Client: A tyrosine on one of the target's helices sits among acidic and hydrophobic neighbours. What are we working with?

Consultant: The target is magnesium-dependent phosphatase-1 from Chaetoceros tenuissimus: MSRNKQPELRLAVFDLDTTIWYPEMYQLYYPVQQITCKETKKQKIVDGAKQEVNIFNGACHALCHIKELNTDYGMDIEVAVASRTDEPEWAHTCMEWLQIKNKMTLKEIIDHVEIEETDKKHHFRNLKKKTKLDYEEMVFFDNEWRNIKSVRELGVKCIYTPDGMEKQHWYEALELFGLGHFCDDGEERKID

Client: And the starting design is this two-helix minibinder: MKSGSSSEEQRRLKKIRRQVFRELLSLLSTEEYSGLSRAEILALYRKMLAEAIARDRAKQAAAQ

Modelled complex:
């Protein structure tokens, strides 16, 4: 299957819990707060039990790279989340507060949010309607095999991330779309 | 550089960018262009894009 018949990558869709971030939203305790460290000026998100909410490094890398590809090459890759969380308010709060590299929040890079406690085919049918993209132009990352199994039936390229998103998952997605030349040598582009 | 870009010109430029990107991918698959760094790939893309835009503008001027 070496012929290049691949559609272009136009939409990257991410699960939230245990794909973009940890811990899972239902594991948090009230209140969820943003705290700024006085010495470093770094912000962190903590709950009432002092659990920190953090983005997986691979998710941060993938989101930053999408931004670079769009900026540098005009690829127009959109970003969506598809979540089944029963804590949508905390999920939205974390998207508003958590930052990827270069001080950009998750909310700033995410173009579409689909949160509903249902089979994720529903989320993807909504995304197709909203974006007018073909399922073959989409890639999906999720830590739960049941979601991967369901969504792949639509024709979406799916990548299983059982321990959260890692850089190699993003590189696998790039390879599936004929973009392997952008699989990284470990360097990020410097800011202009 | 505030050119009065129309929505039609913007759509044409977007198509040019996508075509140049596909051409770039084709070049990167050859031995001559294998092994370029990310910075070198970007520089090559920008050069190819500038040339493609120049050719398109010449075509538009000639079709007056």
């Amino acid at each position: 299957m070496s012929r290049n018949k691949q559609p272009e990558l136009r939409l990257a869709v991410f699960d939230l819990d245990t794909t973009i971030w940890y811990p899972e939203m239902y594991q948090l305790y009230y209140p969820v707060q943003q705290i700024t460290c006085k010495e470093t000026k770094k912000q962190k998100i903590v709950d009432g039990a002092k659990q920190e909410v953090n983005i997986f490094n691979g998710a941060c890398h993938a989101l930053c790279h999408i931004k670079e590809l769009n900026t540098d090459y005009g690829m127009d890759i959109e970003v969506a989340v598809a979540s089944r969380t029963d804590e949508p308010e905390w999920a939205h709060t974390c998207m508003e507060w958590l930052q990827i590299k270069n001080k950009m929040t998750l909310k700033e890079i995410i173009d579409h949010v689909e949160i509903e406690e249902t089979d994720k085919k529903h989320h993807f049918r909504n995304l197709k309607k909203k974006t007018k993209l073909d399922y073959e132009e989409m890639v999906f990352f999720d830590n739960e095999w049941r979601n991967i199994k369901s969504v792949r039936e639509l024709g979406v390229k799916c990548i299983y991330t059982p321990d959260g998103m890692e850089k190699q998952h993003w590189y696998e997605a790039l390879e599936l779309f004929g973009l392997g030349h952008f699989c990284d040598d470990g360097e990020e582009r410097k800011i202009d | 550089m505030k050119s009065g870009s129309s929505s039609e010109e913007q759509r044409r430029l977007k198509k040019i960018r996508r075509q140049v990107f596909r051409e770039l991918l084709s070049l990167l698959s050859t031995e001559e262009y294998s092994g370029l760094s990310r910075a070198e790939i970007l520089a090559l893309y920008r050069k190819m894009l500038a040339e493609a835009i120049a050719r398109d503008r010449a075509k538009q001027a000639a079709a007056q």

Consultant: That tyrosine is the target's Tyr73, and the binder's Phe21, Leu24, Ile41, Leu42 and Tyr45 surround it. All structures and outcomes here are computed, not measured.

Client: Each round mutates the baseline, the best binder so far. What comes of Phe21→Val/Ile41→Arg?

Consultant: The modelled interface improves, and both mutations carry forward. On the first helix, Val21 only grazes the target's Tyr73 and Met75, giving up much of phenylalanine's packing. On the second, Arg41 trades hydrophobic contact for a hydrogen bond to the target's His181 backbone and salt bridges with Asp184 and Asp185. Positive charge plausibly suits that acidic loop, though neither mutation is isolated.

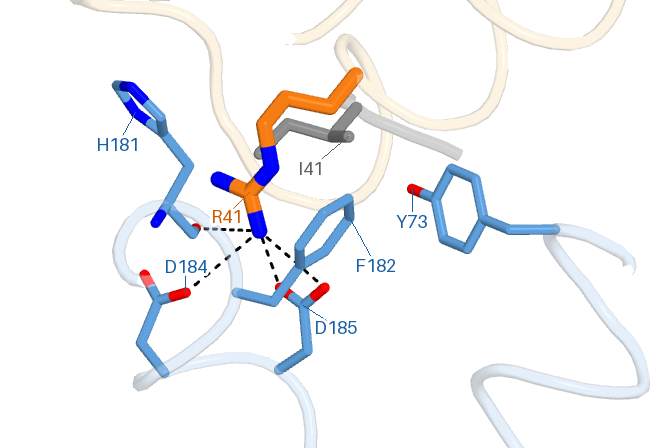
Ile41→Arg near Tyr73, His181, Phe182, Asp184 and Asp185, with the old side chain gray, the new one orange and target residues blue. In every panel, a dashed line is a polar contact in that particular model; the text counts only contacts that most of the models share.

Client: What about Ser29→Tyr/Arg38→Glu/Leu42→Gln?

Consultant: The modelled interface deteriorates sharply, leaving no reliable placement for the binder. Arg38 pairs with the target's Asp185 and Glu188, which would probably repel glutamate. Leu42's hydrophobic contact with the target's Tyr73 is also at stake, and position 29 gains bulk near its His181.

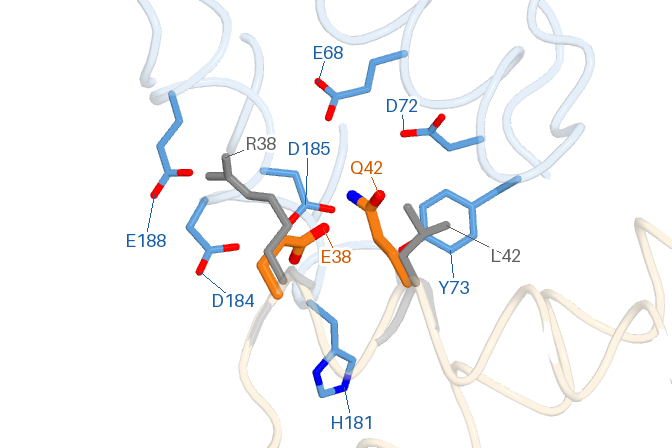
Arg38→Glu/Leu42→Gln laid onto the earlier pose, near the target's Asp72, Tyr73, Asp185 and Glu188.

Client: And Gly4→Ser/Gln60→Arg?

Consultant: The modelled interface is essentially unchanged, so the baseline stays. These positions lie near the binder's ends, and neither holds a lasting contact with the target before or after.

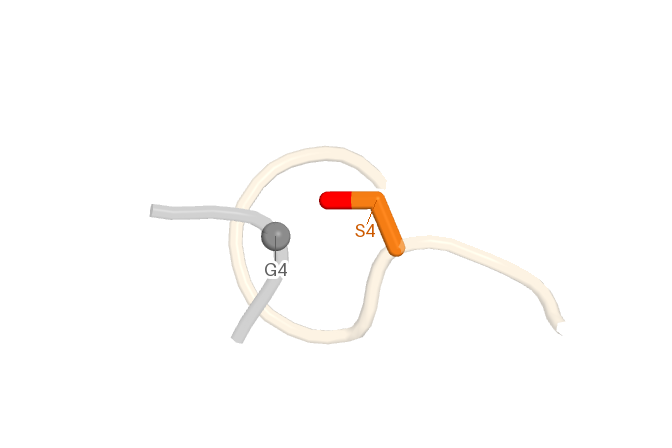
Gly4→Ser, with no target residue close enough to draw.

Client: How does Leu42→Tyr fare?

Consultant: The modelled interface deteriorates. Tyrosine rests against the target's Asp72 and Tyr73 just as leucine does, while the binder's Arg18 loses a salt bridge with the target's Asp76. Perhaps the larger ring shifts the binder, but the local contacts don't explain the result.

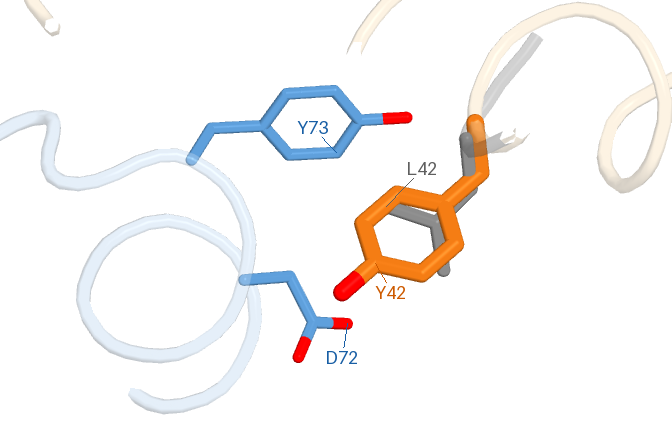
Leu42→Tyr beside the target's Asp72 and Tyr73.

Client: What happens with Arg22→Val/Leu25→Val/Ala54→Glu?

Consultant: Here the modelled interface improves, giving a new baseline. Position 22 gives up its salt bridge with the target's Glu8, Val25 merely brushes the Phe182 that leucine leaned on, and Glu54 stays clear. Yet the binder's Arg17 now meets the target's Gly74, and Arg18 and Val21 settle against its Met75. Smaller side chains may let the first helix sit closer there, though credit belongs to the set.

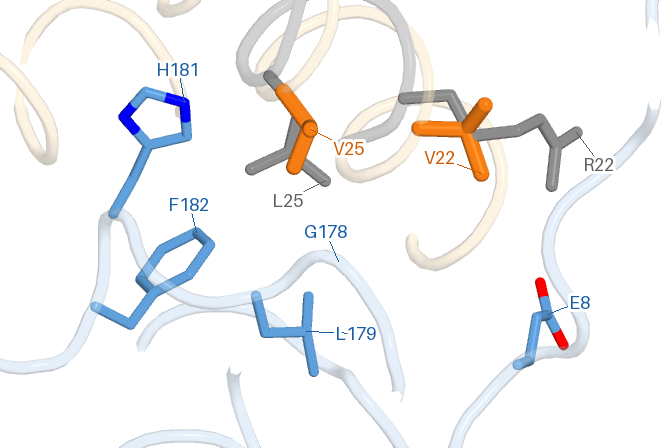
Leu25→Val/Arg22→Val near the target's Glu8, Leu179, His181 and Phe182.

Client: What does Leu28→Val/Leu42→Pro do?

Consultant: It makes the modelled interface deteriorate severely, with no dependable bound arrangement. Valine shortens the side chain lying against the target's His181. Proline removes a backbone hydrogen-bond donor and probably distorts the second helix where it meets the target's Tyr73.

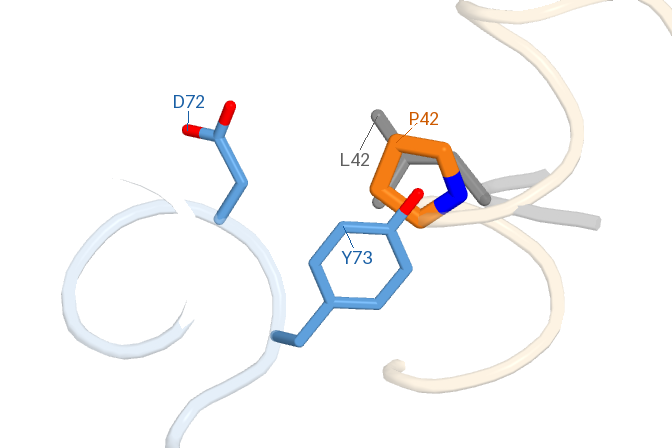
Leu42→Pro near the target's Asp72 and Tyr73.

Client: And Leu42→Met?

Consultant: The modelled interface deteriorates greatly. Methionine keeps contact with the target's Asp72 but loses Tyr73, and the binder's Arg17 and Arg18 slip off the target's Gly74 and Met75. Since tyrosine also does worse, the position seems to need leucine's compact, branched shape as well as its hydrophobicity.

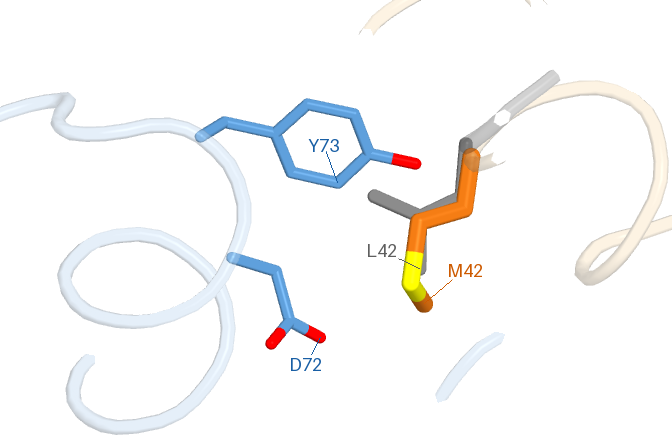
Leu42→Met beside the target's Asp72 and Tyr73.

Client: How about Val25→Leu/Arg38→Pro/Arg46→Gln?

Consultant: With these the modelled interface deteriorates. Leu25 fits more fully against the target's Leu179 and Phe182, but Pro38 cannot keep arginine's salt bridge, which in this baseline goes to the target's Glu68. Gln46 drops a faint contact with its Asp72. The first helix also loses packing at the target's Gly74 and Met75, so the cause is uncertain.

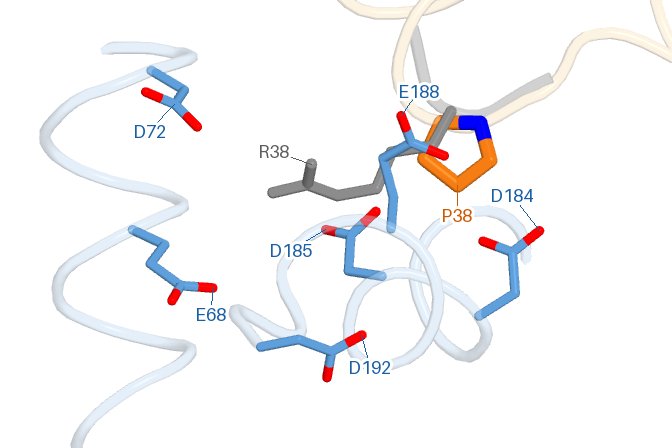
Arg38→Pro near the target's Glu68, Asp184 and Glu188.

Client: What of Val22→Arg/Val25→Leu/Arg38→Ala?

Consultant: Again the modelled interface deteriorates. Arg22 regains the target's Glu8, although it comes near the like-charged Lys5, and Leu25 regains its packing. Ala38 forfeits the salt bridge to the target's Glu68. This round and the previous one both restore Leu25 and remove Arg38, so either could be responsible.

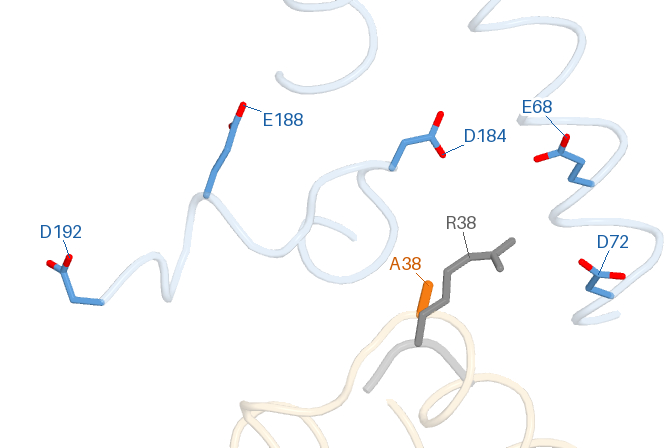
Arg38→Ala near the target's Glu68, Asp184 and Glu188.

Client: And Ser29→Asp?

Consultant: The modelled interface improves, and Asp29 joins the baseline. Serine hardly reaches the target's His181, whereas aspartate forms a hydrogen bond with it. A carboxylate is a good acceptor for a histidine ring's NH, and with no other mutation present, that bond is the likely reason.

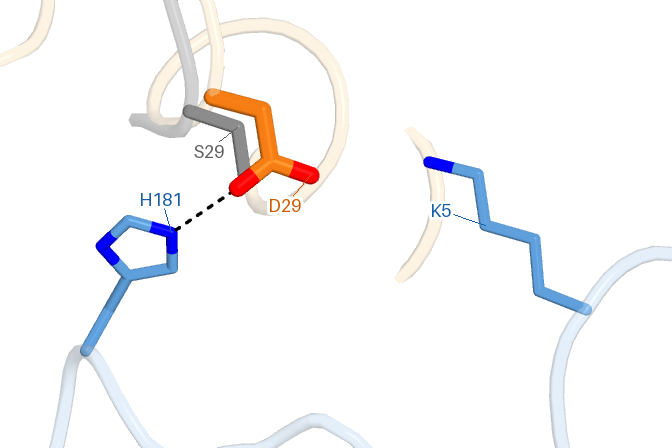
Ser29→Asp with the target's His181 and Lys5.

Client: What follows from Arg17→Tyr/Arg41→Asn?

Consultant: The modelled interface deteriorates markedly. Tyr17 keeps arginine's contact with the target's Gly74. Arg41, however, hydrogen-bonds to the target's Tyr73 and His181 backbone, lies against Phe182 and pairs with Asp184, and Asn41 retains only glancing contacts. Its shorter reach is the likelier cause, though it isn't tested alone.

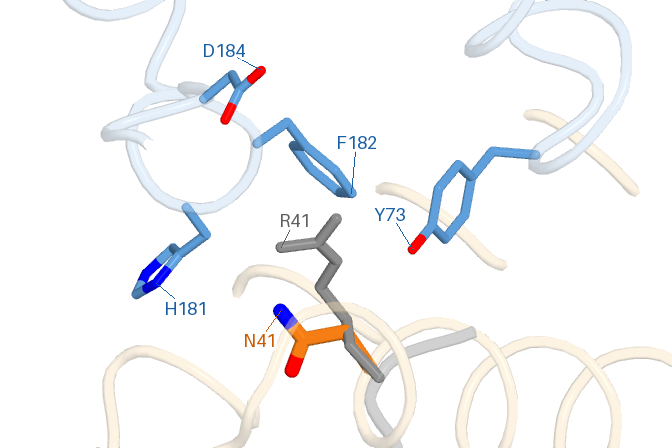
Arg41→Asn near the target's Tyr73, His181, Phe182 and Asp184.

Client: What about Ser26→Asp/Asp29→His/Arg41→Gln?

Consultant: The modelled interface deteriorates badly, and the binder finds no convincing position. Ser26 has no regular partner, but the other mutations replace both residues that hydrogen-bond to the target's His181. Disturbing that region from both helices may explain the loss.

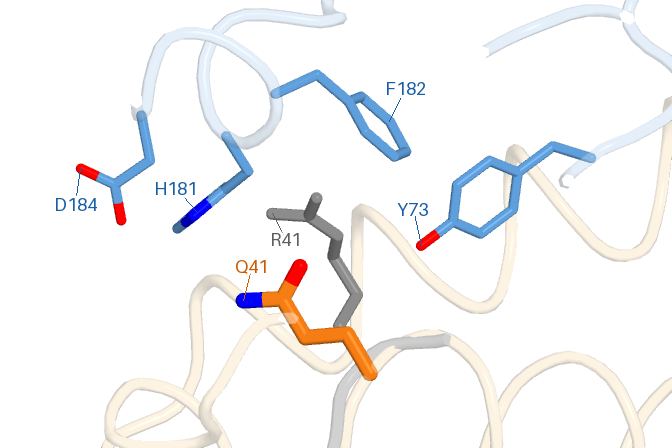
Arg41→Gln with the target's Tyr73, His181, Phe182 and Asp184.

Client: And Ser26→Gly/Leu28→Ile?

Consultant: The modelled interface deteriorates steeply. Ile28 still touches the target's His181 and position 26 remains free, but the first helix loses packing at the target's Tyr73, Gly74 and Met75. Glycine and beta-branched isoleucine both favor helices less than the residues they replace, which might unsettle this one.

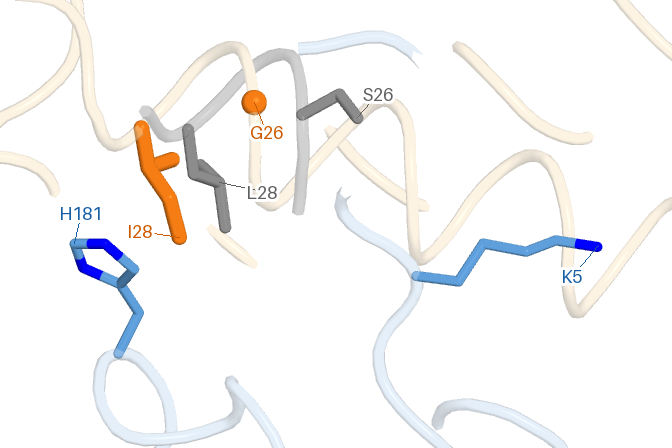
Leu28→Ile/Ser26→Gly near the target's His181 and Lys5.

Client: How does Arg18→Phe turn out?

Consultant: The modelled interface deteriorates. Arg18 bridges the target's Glu8 and Asp76 and lies along Met75, despite the like-charged Arg10 nearby. Phenylalanine simply rests against Glu8. Escaping the repulsion apparently fails to repay the lost salt bridges and packing.

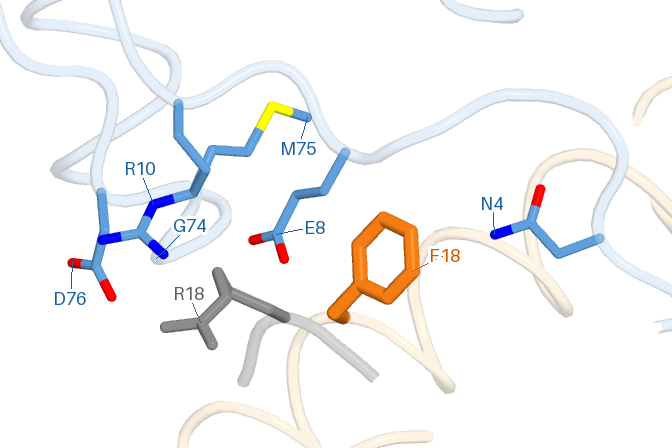
Arg18→Phe among the target's Glu8, Arg10, Met75 and Asp76.

Client: What about Lys14→Pro/Arg38→Gln?

Consultant: The modelled interface deteriorates heavily, and no trustworthy pose emerges. Lys14 only skims the target's Asp76, but proline could kink the first helix. Glutamine also lacks the charge that pairs Arg38 with the target's Glu68.

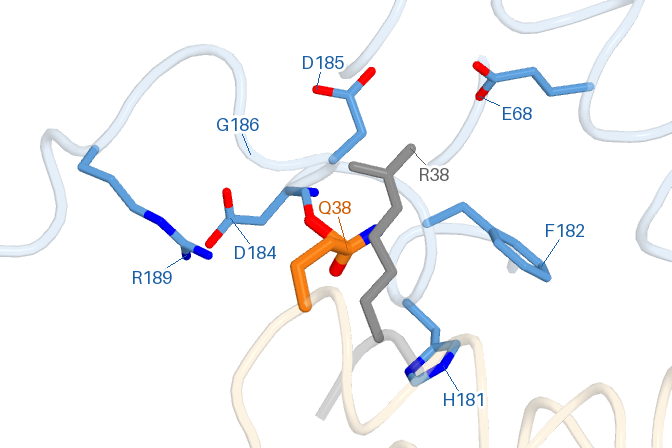
Arg38→Gln near the target's Glu68, Asp184 and Asp185.

Client: And Leu24→Phe/Arg38→Ala?

Consultant: By a wide margin, the modelled interface deteriorates. Phe24 keeps the target's Tyr73 and adds Phe182, but the binder's Arg41 loses its hold on both, perhaps crowded by the ring. Ala38 also gives up the salt bridge with the target's Glu68.

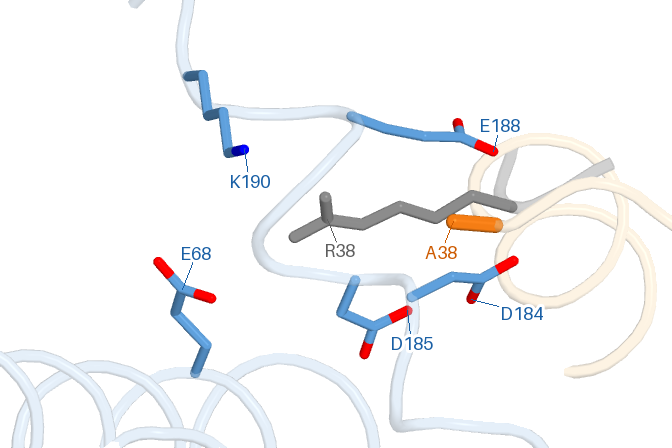
Arg38→Ala with the target's Glu68, Asp184, Glu188 and Lys190.

Client: What does Arg41→Met do?

Consultant: The modelled interface holds about level, and the baseline keeps arginine. Methionine loses the hydrogen bonds and salt bridge, yet lies against the target's His181 and Phe182. Charge therefore seems dispensable here if a long side chain supplies the packing, which asparagine does not.

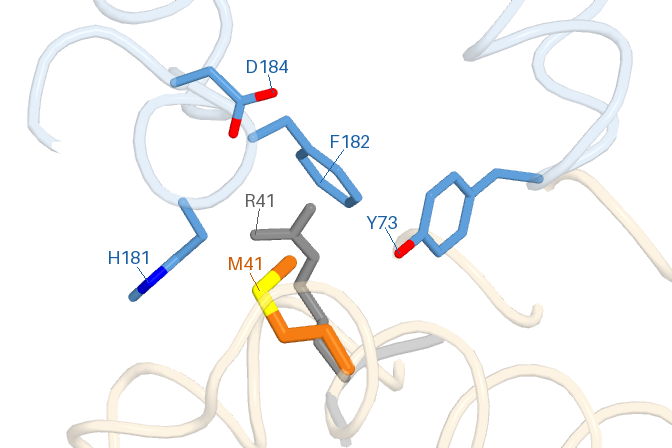
Arg41→Met beside the target's Tyr73, His181, Phe182 and Asp184.

Client: And Ser7→Pro/Asp29→Lys/Arg38→Ala?

Consultant: The modelled interface deteriorates drastically. Pro7, like serine, stays away from the target. Lys29 cannot accept a hydrogen bond from the target's His181, Ala38 loses Glu68, and the binder's Arg41 lets go of the target's Tyr73. These losses may add up.

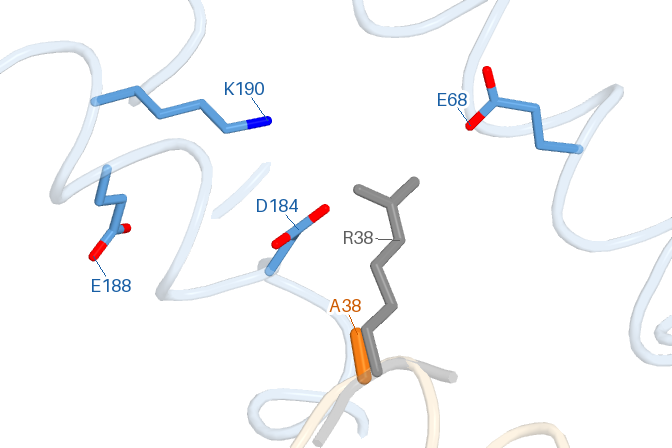
Arg38→Ala near the target's Glu68, Asp184, Glu188 and Lys190.

Client: Which design is best overall?

Consultant: The one carrying Phe21→Val/Arg22→Val/Leu25→Val/Ser29→Asp/Ile41→Arg/Ala54→Glu, whose modelled interface is confidently predicted and greatly improves on the start: MKSGSSSEEQRRLKKIRRQVVVELVSLLDTEEYSGLSRAERLALYRKMLAEAIERDRAKQAAAQ

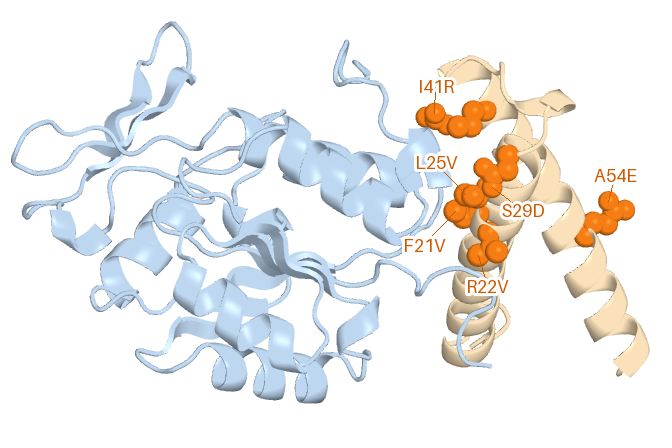
The final complex, with the target pale blue, the binder pale orange and side chains that differ from the start as orange spheres.

Client: So what does this target want from a binder?

Consultant: The predictions favor surrounding its Tyr73 with the binder's Val21, Leu24, Leu42 and Tyr45, with leucine specifically preferred at 42. Its His181 suits Leu28 and a hydrogen-bond acceptor, Asp29. Position 41 wants a long side chain, arginine or methionine, reaching its Phe182.

For its acidic residues, the predictions favor Arg18 between Glu8 and Asp76, and probably Arg38 near Glu68: every variant lacking Arg38 does worse, though each has other mutations. Valines at 21, 22 and 25 are supported only in combination. Avoid a ring at 18 or 42 and methionine at 42, and be wary of a short side chain at 41 or of proline and glycine within the contacting helices.